The target was a Mut7-C RNAse domain-containing protein from unclassified Acidobacteriota, or possibly one domain of it. Its site consisted of helical surface and adjoining loops, approached by a 64-residue minibinder.

Target sequence: MGKVPSFAVDIMLGKLAKWLRLMGFDTFYSNTATDDFLMGLTLKEGRILLTRDRPLAVLLKTSAYFVQNIFLREQLIEVTARFQLQHFRLPRRCSICNGELASIKKTDAKEQAPPYVFQTRENFFRCQNCGKLYWEGTHIRHIKETISSTLKKVSDGKTISPGKDDE

Starting binder sequence: GPFGFMKSLSLEELLDILQNQGVNIGIDLARRMAERIRAVAEREGSPEAIRRLDRILARVERAQ

Structure prediction before any mutation:
Amino acid sequence: MGKVPSFAVDIMLGKLAKWLRLMGFDTFYSNTATDDFLMGLTLKEGRILLTRDRPLAVLLKTSAYFVQNIFLREQLIEVTARFQLQHFRLPRRCSICNGELASIKKTDAKEQAPPYVFQTRENFFRCQNCGKLYWEGTHIRHIKETISSTLKKVSDGKTISPGKDDE
Amino acid sequence: GPFGFMKSLSLEELLDILQNQGVNIGIDLARRMAERIRAVAEREGSPEAIRRLDRILARVERAQ
Repeated sequence: MGKVPSFAVDIMLGKLAKWLRLMGFDTFYSNTATDDFLMGLTLKEGRILLTRDRPLAVLLKTSAYFVQNIFLREQLIEVTARFQLQHFRLPRRCSICNGELASIKKTDAKEQAPPYVFQTRENFFRCQNCGKLYWEGTHIRHIKETISSTLKKVSDGKTISPGKDDE
Repeated sequence: GPFGFMKSLSLEELLDILQNQGVNIGIDLARRMAERIRAVAEREGSPEAIRRLDRILARVERAQ
């Protein structure tokens, strides 16, 4: 089908970028990148620029997307629906450095994991680039469930003409 | 301005961008980028780049 999208994200959407990485999507974000750098990177690497700068999004047409929602949860639902990202597994990429995560044996997480987490979690992951440890927490589970439930409702029950749904 | 990003890119990179993204960004922006790429190619003395640029623009125009 279609190619899995890669993203670039403007400075104001850093939390969204962290979650897109955790969902497994290659996402460029830097709190020091200029708009000029982001435009060049987006076009050179064939990324989609996620931005709340409407003039920039209009200028770049299908190479950019204006993120309408201002709160993270709604932004995740919006972007997931727009780009059909429903086939994701948390966690897949490091939220800090964008490196890929690898599943590790629970015993290999013992020294790095907080004791309570080690005692109560079974599935651990480590960033192959920077070594940060990950595990699935309750908050992540709730967001994952919300995204999946919302996307299922959209696919199952909504009749949509593009450009005509003003609700 | 909106073309500042082009200053840090080589002629080859600019041509690659227009070739790969020209349809996505639309004919108006593609033509404006092409004007600047042509100026760079002329300054570098690259008739090959100008011929490539013309082929890319023809393709983008046909896709509109």

In the starting complex, binder F5 lay against target D36, M39, G40 and L43. From the binder's second helix, E13 formed a salt bridge with target K44, I17 rested on L43 and K44, and Q21 touched L43 and hydrogen-bonded to S63. Binder N24 made a backbone hydrogen bond with target T62, and binder L29 met target L59. All structures and outcomes here were computed, and none was tested experimentally.

Carrying G26→N, the first mutant was predicted to bind far more strongly than the starting design. Binder G26, in the loop before the third helix, had only grazed target K61. N26 lay against target L59 and paired with it backbone to backbone. Binder I25 also settled onto target L60, while Q21 lost its hydrogen bond to S63. Replacing a flexible glycine may have helped seat the loop, though a backbone bond does not itself require asparagine. This mutant became the running best.

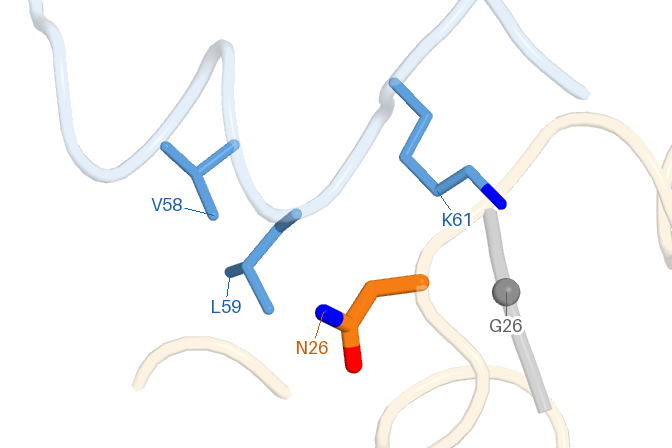
G26→N near target V58, L59 and K61, with the old binder laid onto the new pose; in close-ups the old side chain is gray, the new one orange and target residues blue. Only one of the repeated predictions is pictured each time, with dashes for its possible hydrogen bonds; the text follows the consensus of the predictions, so the two can differ.

Swapping in F5→L and E13→D left the binder a far weaker predicted partner than the running best. In the first helix, L5 kept a backbone hydrogen bond to target D36 but lost the ring's packing across D36, M39, G40 and L43. D13 preserved the salt bridge to target K44, and binder M6 and I25 picked up contacts with D36 and L43, respectively. The missing ring was the likelier cause, although neither swap was tried alone.

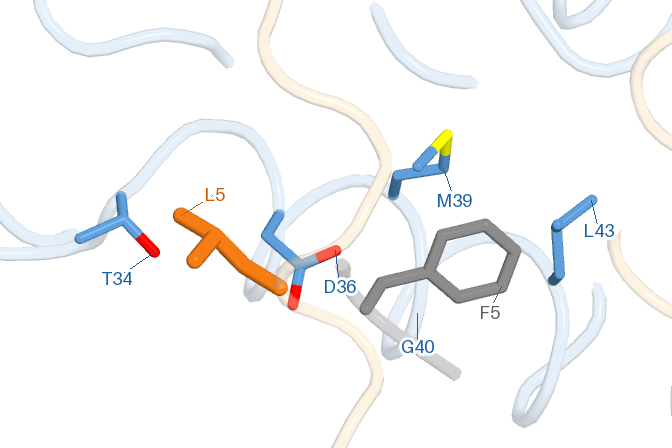
F5→L beside target T34, D36, M39, G40 and L43.

With F5→H and I25→Q, the modelled hold on the target loosened greatly. Binder F5 had covered the patch around target M39 and L43, and I25 had rested on L60. Neither replacement kept a steady contact, and the binder took a different pose. Both swaps put polar groups against largely nonpolar surface, which probably made that surface less favorable to bury.

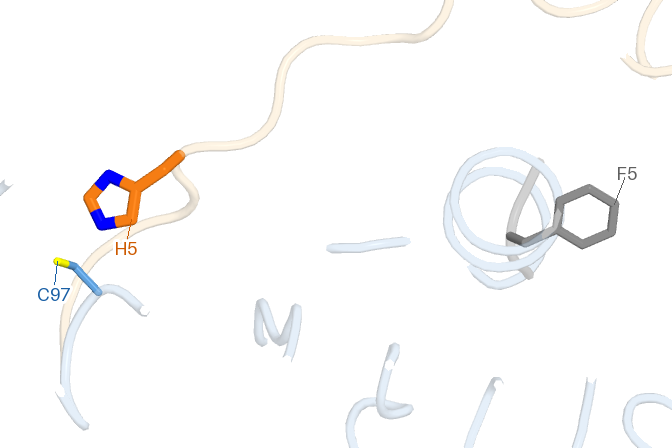
F5→H with target C97 drawn and the old binder laid onto the new pose.

The binder was next modified through G4→K, and its predicted affinity held about steady. G4, in the first helix, had scarcely reached target D36. K4 made a backbone hydrogen bond to it, and binder F3 came to rest on target M39. These additions brought no clear benefit, so the swap was not kept.

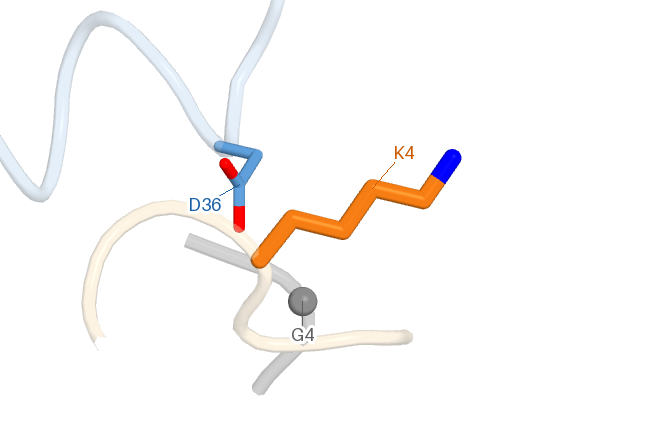
G4→K next to target D36.

Carrying N26→G and D28→N, the binder formed a computed interaction that roughly matched that of the running best. Restoring glycine removed the loop's contacts with target L59 and L60, while position 28, in the third helix, had no steady target contact either way. New hydrogen bonds joined the backbone of binder G4 to target D36, and binder Q21 to the backbone of target L43. These bonds or the lost negative charge may have compensated, so N26 was apparently not indispensable. The running best kept N26 and D28.

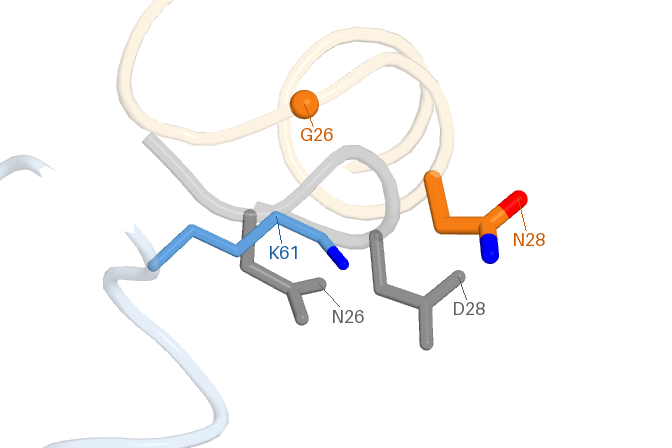
N26→G and D28→N near target K61, with the old binder laid onto the new pose.

Swapping in V23→D and N26→E gave a weaker predicted binder. Position 23, in the second helix, stayed at the fringe of target K61. E26 retained the contacts with target L59 and also leaned on K61, but neither new acid formed a salt bridge with that lysine. Binder N24 lost a backbone hydrogen bond to target T62, suggesting that the pair had disturbed the segment between them.

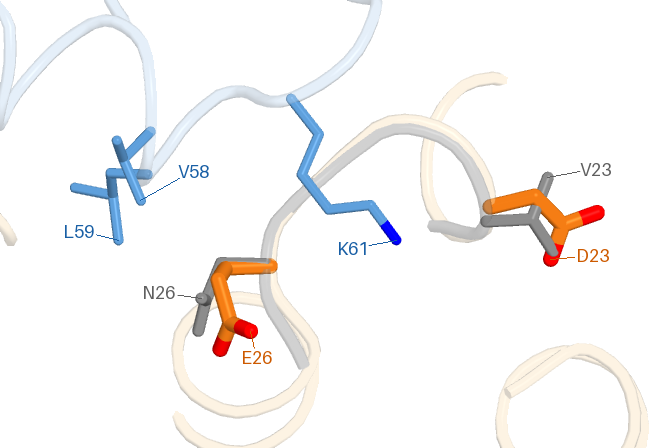
N26→E and V23→D beside target V58, L59 and K61.

With G4→K and Q64→R, the predicted hold loosened. K4 again made a backbone hydrogen bond to target D36, and binder Q21 regained its bond to S63. At the binder's C-terminus, Q64 had only brushed target K61, whereas R64 put a positive charge close to it. Since G4→K alone had been neutral, repulsion from the arginine was the likely cost.

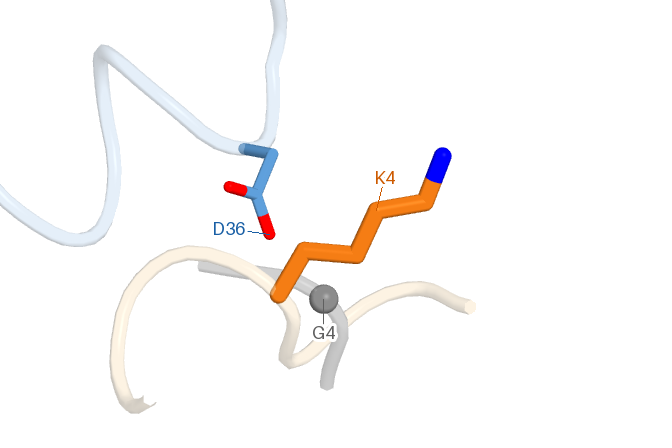
G4→K beside target D36.

Through L9→A and L29→Y, the binder's predicted affinity rose. L9, in the loop after the first helix, had made only glancing contact with target K44, and A9 made no steady contact. In the third helix, Y29 reached target M39 as well as L59, which the leucine had already touched. Binder F5 meanwhile lost its packing on D36 and M39. The broad ring at 29 plausibly covered more nonpolar surface, though its effect was not isolated. Both swaps entered the running best.

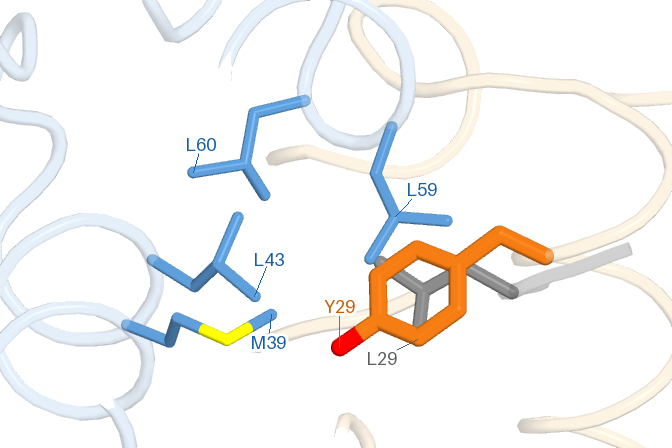
L29→Y among target M39, L43, L59 and L60.

Carrying Y29→A, the binder was predicted to interact far more weakly than the running best. Alanine still touched target L59 but no longer reached M39. Binder F5 returned to M39, and both G4 and F5 gained backbone hydrogen bonds to target D36, without making up the loss. A methyl group was probably too small to fill the space the ring had occupied.

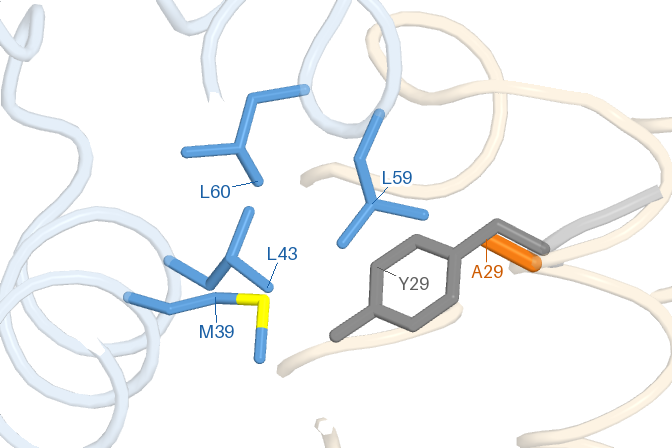
Y29→A among target M39, L43, L59 and L60.

Swapping in A9→F and A58→D produced a stronger predicted binder. Where A9 had made no steady contact, F9 lay on target G40 and K44. Glycine leaves room for a ring to approach a helix closely, and lysine offers a nonpolar stem to lean on. Position 58, in the fourth helix, had no steady target contact before or after. Binder F5 recovered its packing on D36 and M39, while Y29 lost M39. The contacts pointed to F9, but a contribution from D58 could not be excluded. Both were carried into the running best.

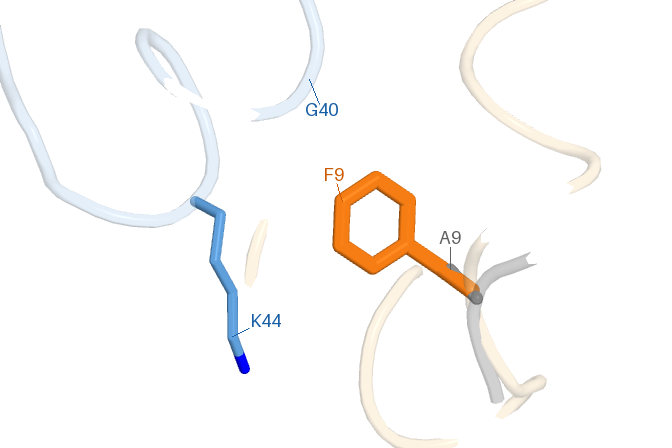
A9→F beside target G40 and K44.

With G4→K on this new background, the modelled hold was essentially unchanged. K4 rested against target D36, which the glycine had hardly touched, and binder Y29 regained M39. Contact at this edge of the site again seemed to add little, and G4 stayed.

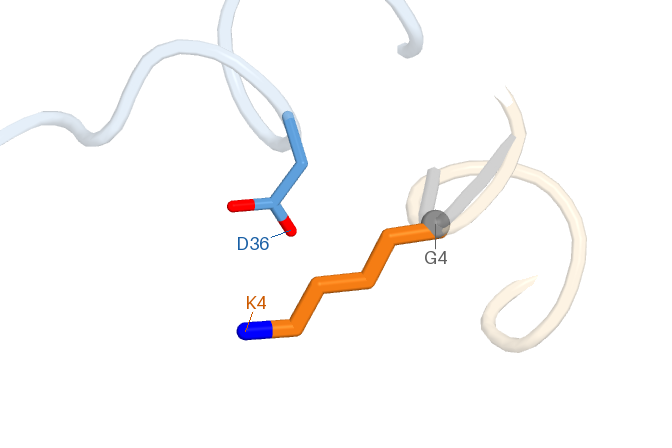
G4→K alongside target D36.

When the binder was modified through I25→V and Y29→F, its expected affinity stayed about level. The shorter V25 still rested on target L60, and F29 touched both M39 and L59, where the tyrosine had touched only L59. The tyrosine hydroxyl thus appeared dispensable, at least in this pairing. The running best was retained.

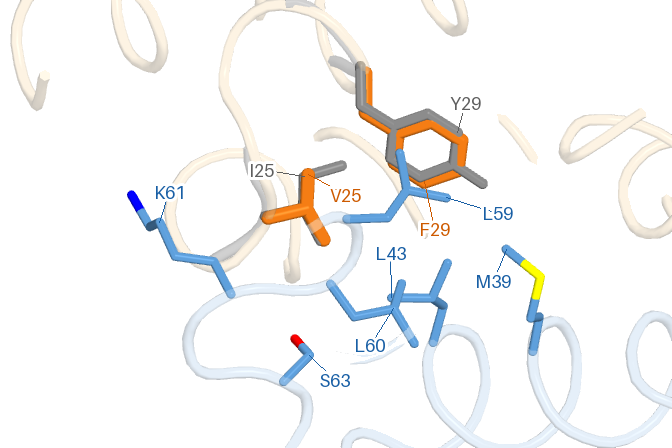
I25→V and Y29→F with target M39, L43, L59, L60, K61 and S63.

Carrying I17→Y and Q21→L, the binder formed a far weaker predicted interaction than the running best. From the second helix, I17 had lain on target L43 and K44, and Q21 on L43. The mutant could not be placed reliably, so its contacts were unknown. Tyrosine may have crowded a snug position, or leucine may have removed a useful polar group at the rim.

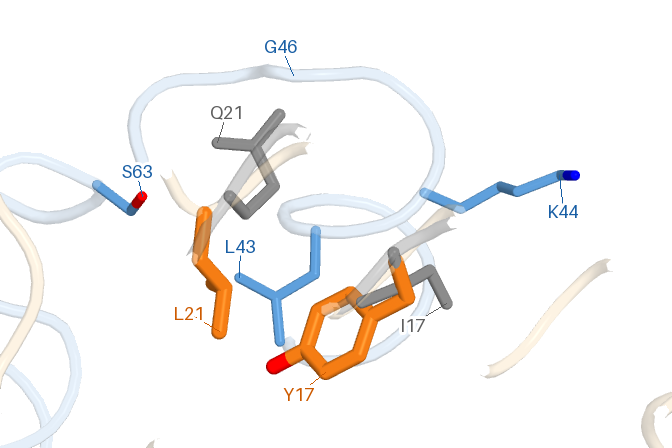
I17→Y and Q21→L near target L43, K44, G46 and S63, with the mutant laid onto the earlier design's pose.

Swapping in G4→K and Y29→F left the binder about equally good in the prediction. This time K4 both touched target D36 and formed a salt bridge with it, and F29 again added M39 to the contact with L59. An exposed salt bridge competes with water, which may explain the lack of gain. Neither swap was kept.

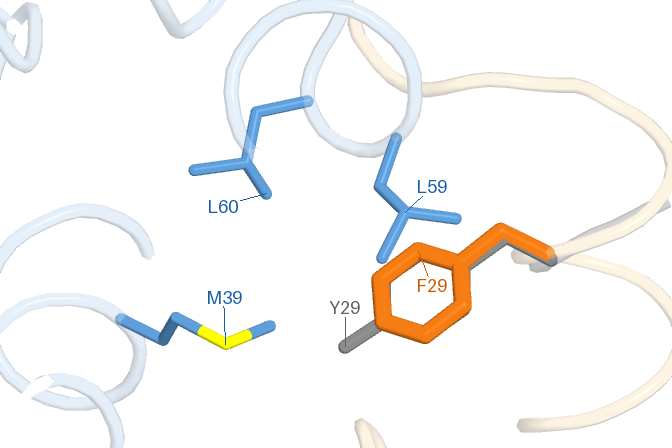
Y29→F beside target M39, L59 and L60.

With F9→I and I17→K, the computed hold loosened sharply. Binder F9 had covered target G40 and K44, and I17 had covered L43 and K44, but the mutant had no dependable pose. A lysine at 17 would bring positive charge close to target K44 just as the ring at 9 was removed. Either change could have been responsible.

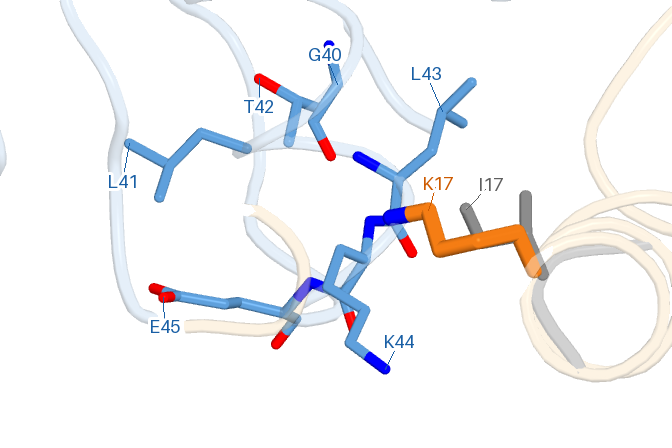
I17→K near target G40, L41, T42, L43, K44 and E45, with the mutant laid onto the earlier design's pose.

Through I25→V alone, the binder's predicted affinity fell steeply. Binder I25 had rested on target L60, whereas V25 only skimmed L59. The pose shifted, with binder F5 leaving target L43 and Y29 leaving L59. The same swap had been tolerated alongside Y29→F, so the cost of one missing carbon seemed to depend on its neighbors, perhaps because F29 could settle into the altered packing more readily than Y29.

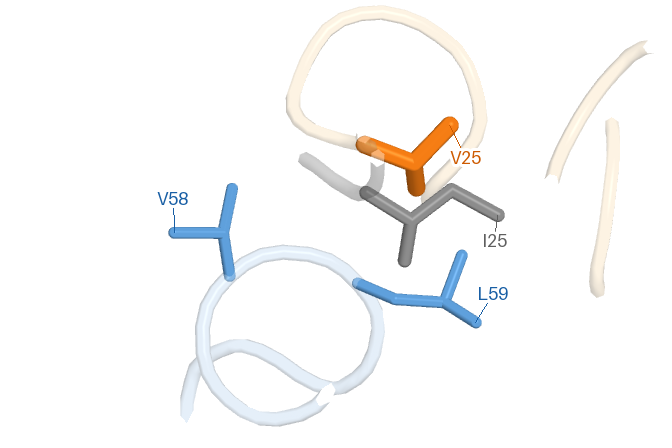
I25→V near target V58 and L59, with the old binder laid onto the new pose.

Carrying Y29→V, the binder was expected to bind much more weakly than the running best. Valine kept the contact with target L59, and binder G4 and F5 gained backbone hydrogen bonds to target D36, so the contacts alone did not explain the drop. As with alanine, a small side chain probably left the interface underfilled, and valine also tends to suit helices poorly.

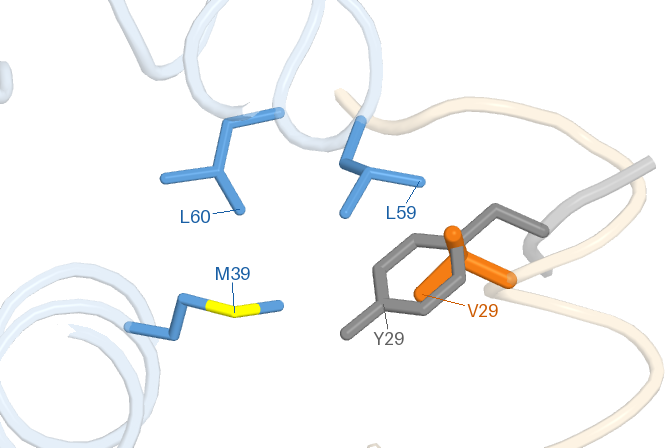
Y29→V beside target M39, L59 and L60.

Swapping in F9→M and N24→D made a weaker predicted binder. M9 still lay on target G40 and K44, and D24, at the end of the second helix, kept the asparagine's hydrogen bonds with T62 and S63. Binder E13 even added packing on K44, and Q21 a bond to S63. The contacts gave no reason for the decline, though a flexible chain replacing a flat ring, or a charge entering the hydrogen-bond network, might have been costly.

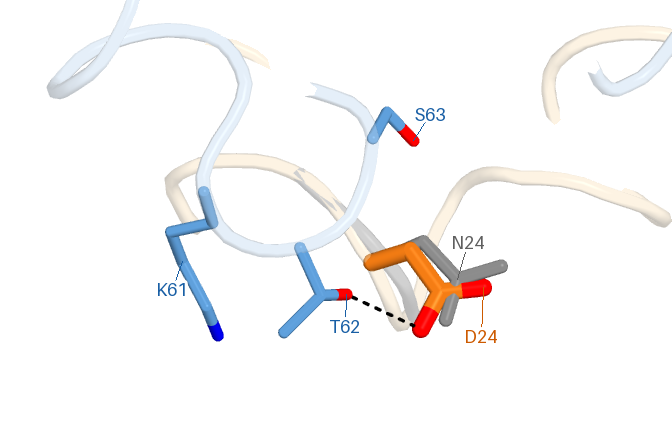
N24→D beside target K61, T62 and S63.

With F9→I alone, the predicted hold loosened greatly. The ring had lain on target G40 and K44, and without it the mutant had no reliable placement. This swap could therefore have accounted for the drop seen with I17→K. Lost contact was probably not the whole cause, because an earlier running best had managed with A9. Isoleucine's branch close to the backbone may have fitted badly in this loop.

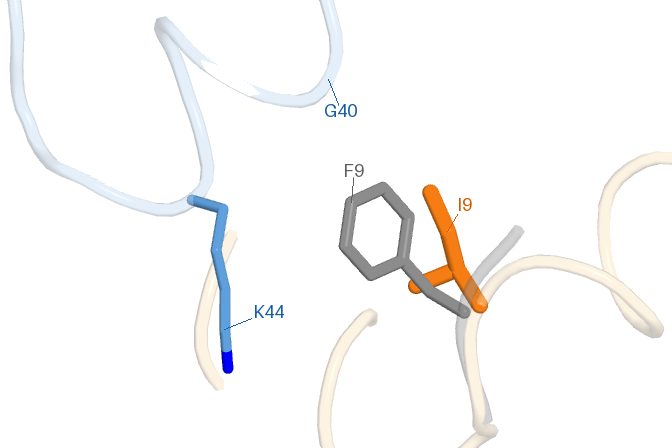
F9→I near target G40 and K44, with the mutant laid onto the earlier design's pose.

The overall best design carried L9→F, G26→N, L29→Y and A58→D. It was predicted to bind far more strongly than the starting design, with a confidently modelled interface.

Final binder sequence: GPFGFMKSFSLEELLDILQNQGVNINIDYARRMAERIRAVAEREGSPEAIRRLDRILDRVERAQ

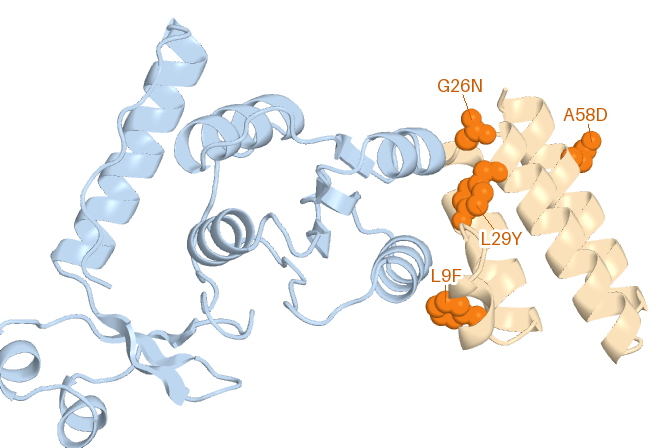
The whole final complex, with the target pale blue, the binder pale orange and side chains that differ from the start shown as orange spheres.

The predictions favored broad nonpolar cover of target M39, G40, L43, L59 and L60. On the binder, that meant phenylalanine at 5 across D36, M39, G40 and L43, phenylalanine at 9 over G40 and K44, and tyrosine or phenylalanine at 29 against L59. Isoleucine was the safer choice at 25, against L60, and was retained at 17, against L43 and K44. Around this core, the favored design kept E13 paired with target K44, Q21 on L43, N24 hydrogen-bonded to T62 and S63, and N26 paired with the backbone of L59, although the evidence for each of these was less clear-cut.

The predictions disfavored small side chains at binder position 29, isoleucine at 9, and valine at 25 when tyrosine occupied 29. Mutants with several swaps also cautioned against losing the ring at 5, making 25 polar, changing 17 and 21 together, adding acids at 23, 24 or 26, and placing a positive charge near target K61. Extra contacts from position 4 to target D36 brought no predicted gain, and well-fitted nonpolar side chains generally appeared to matter more than additional polar bonds at the edge of the site.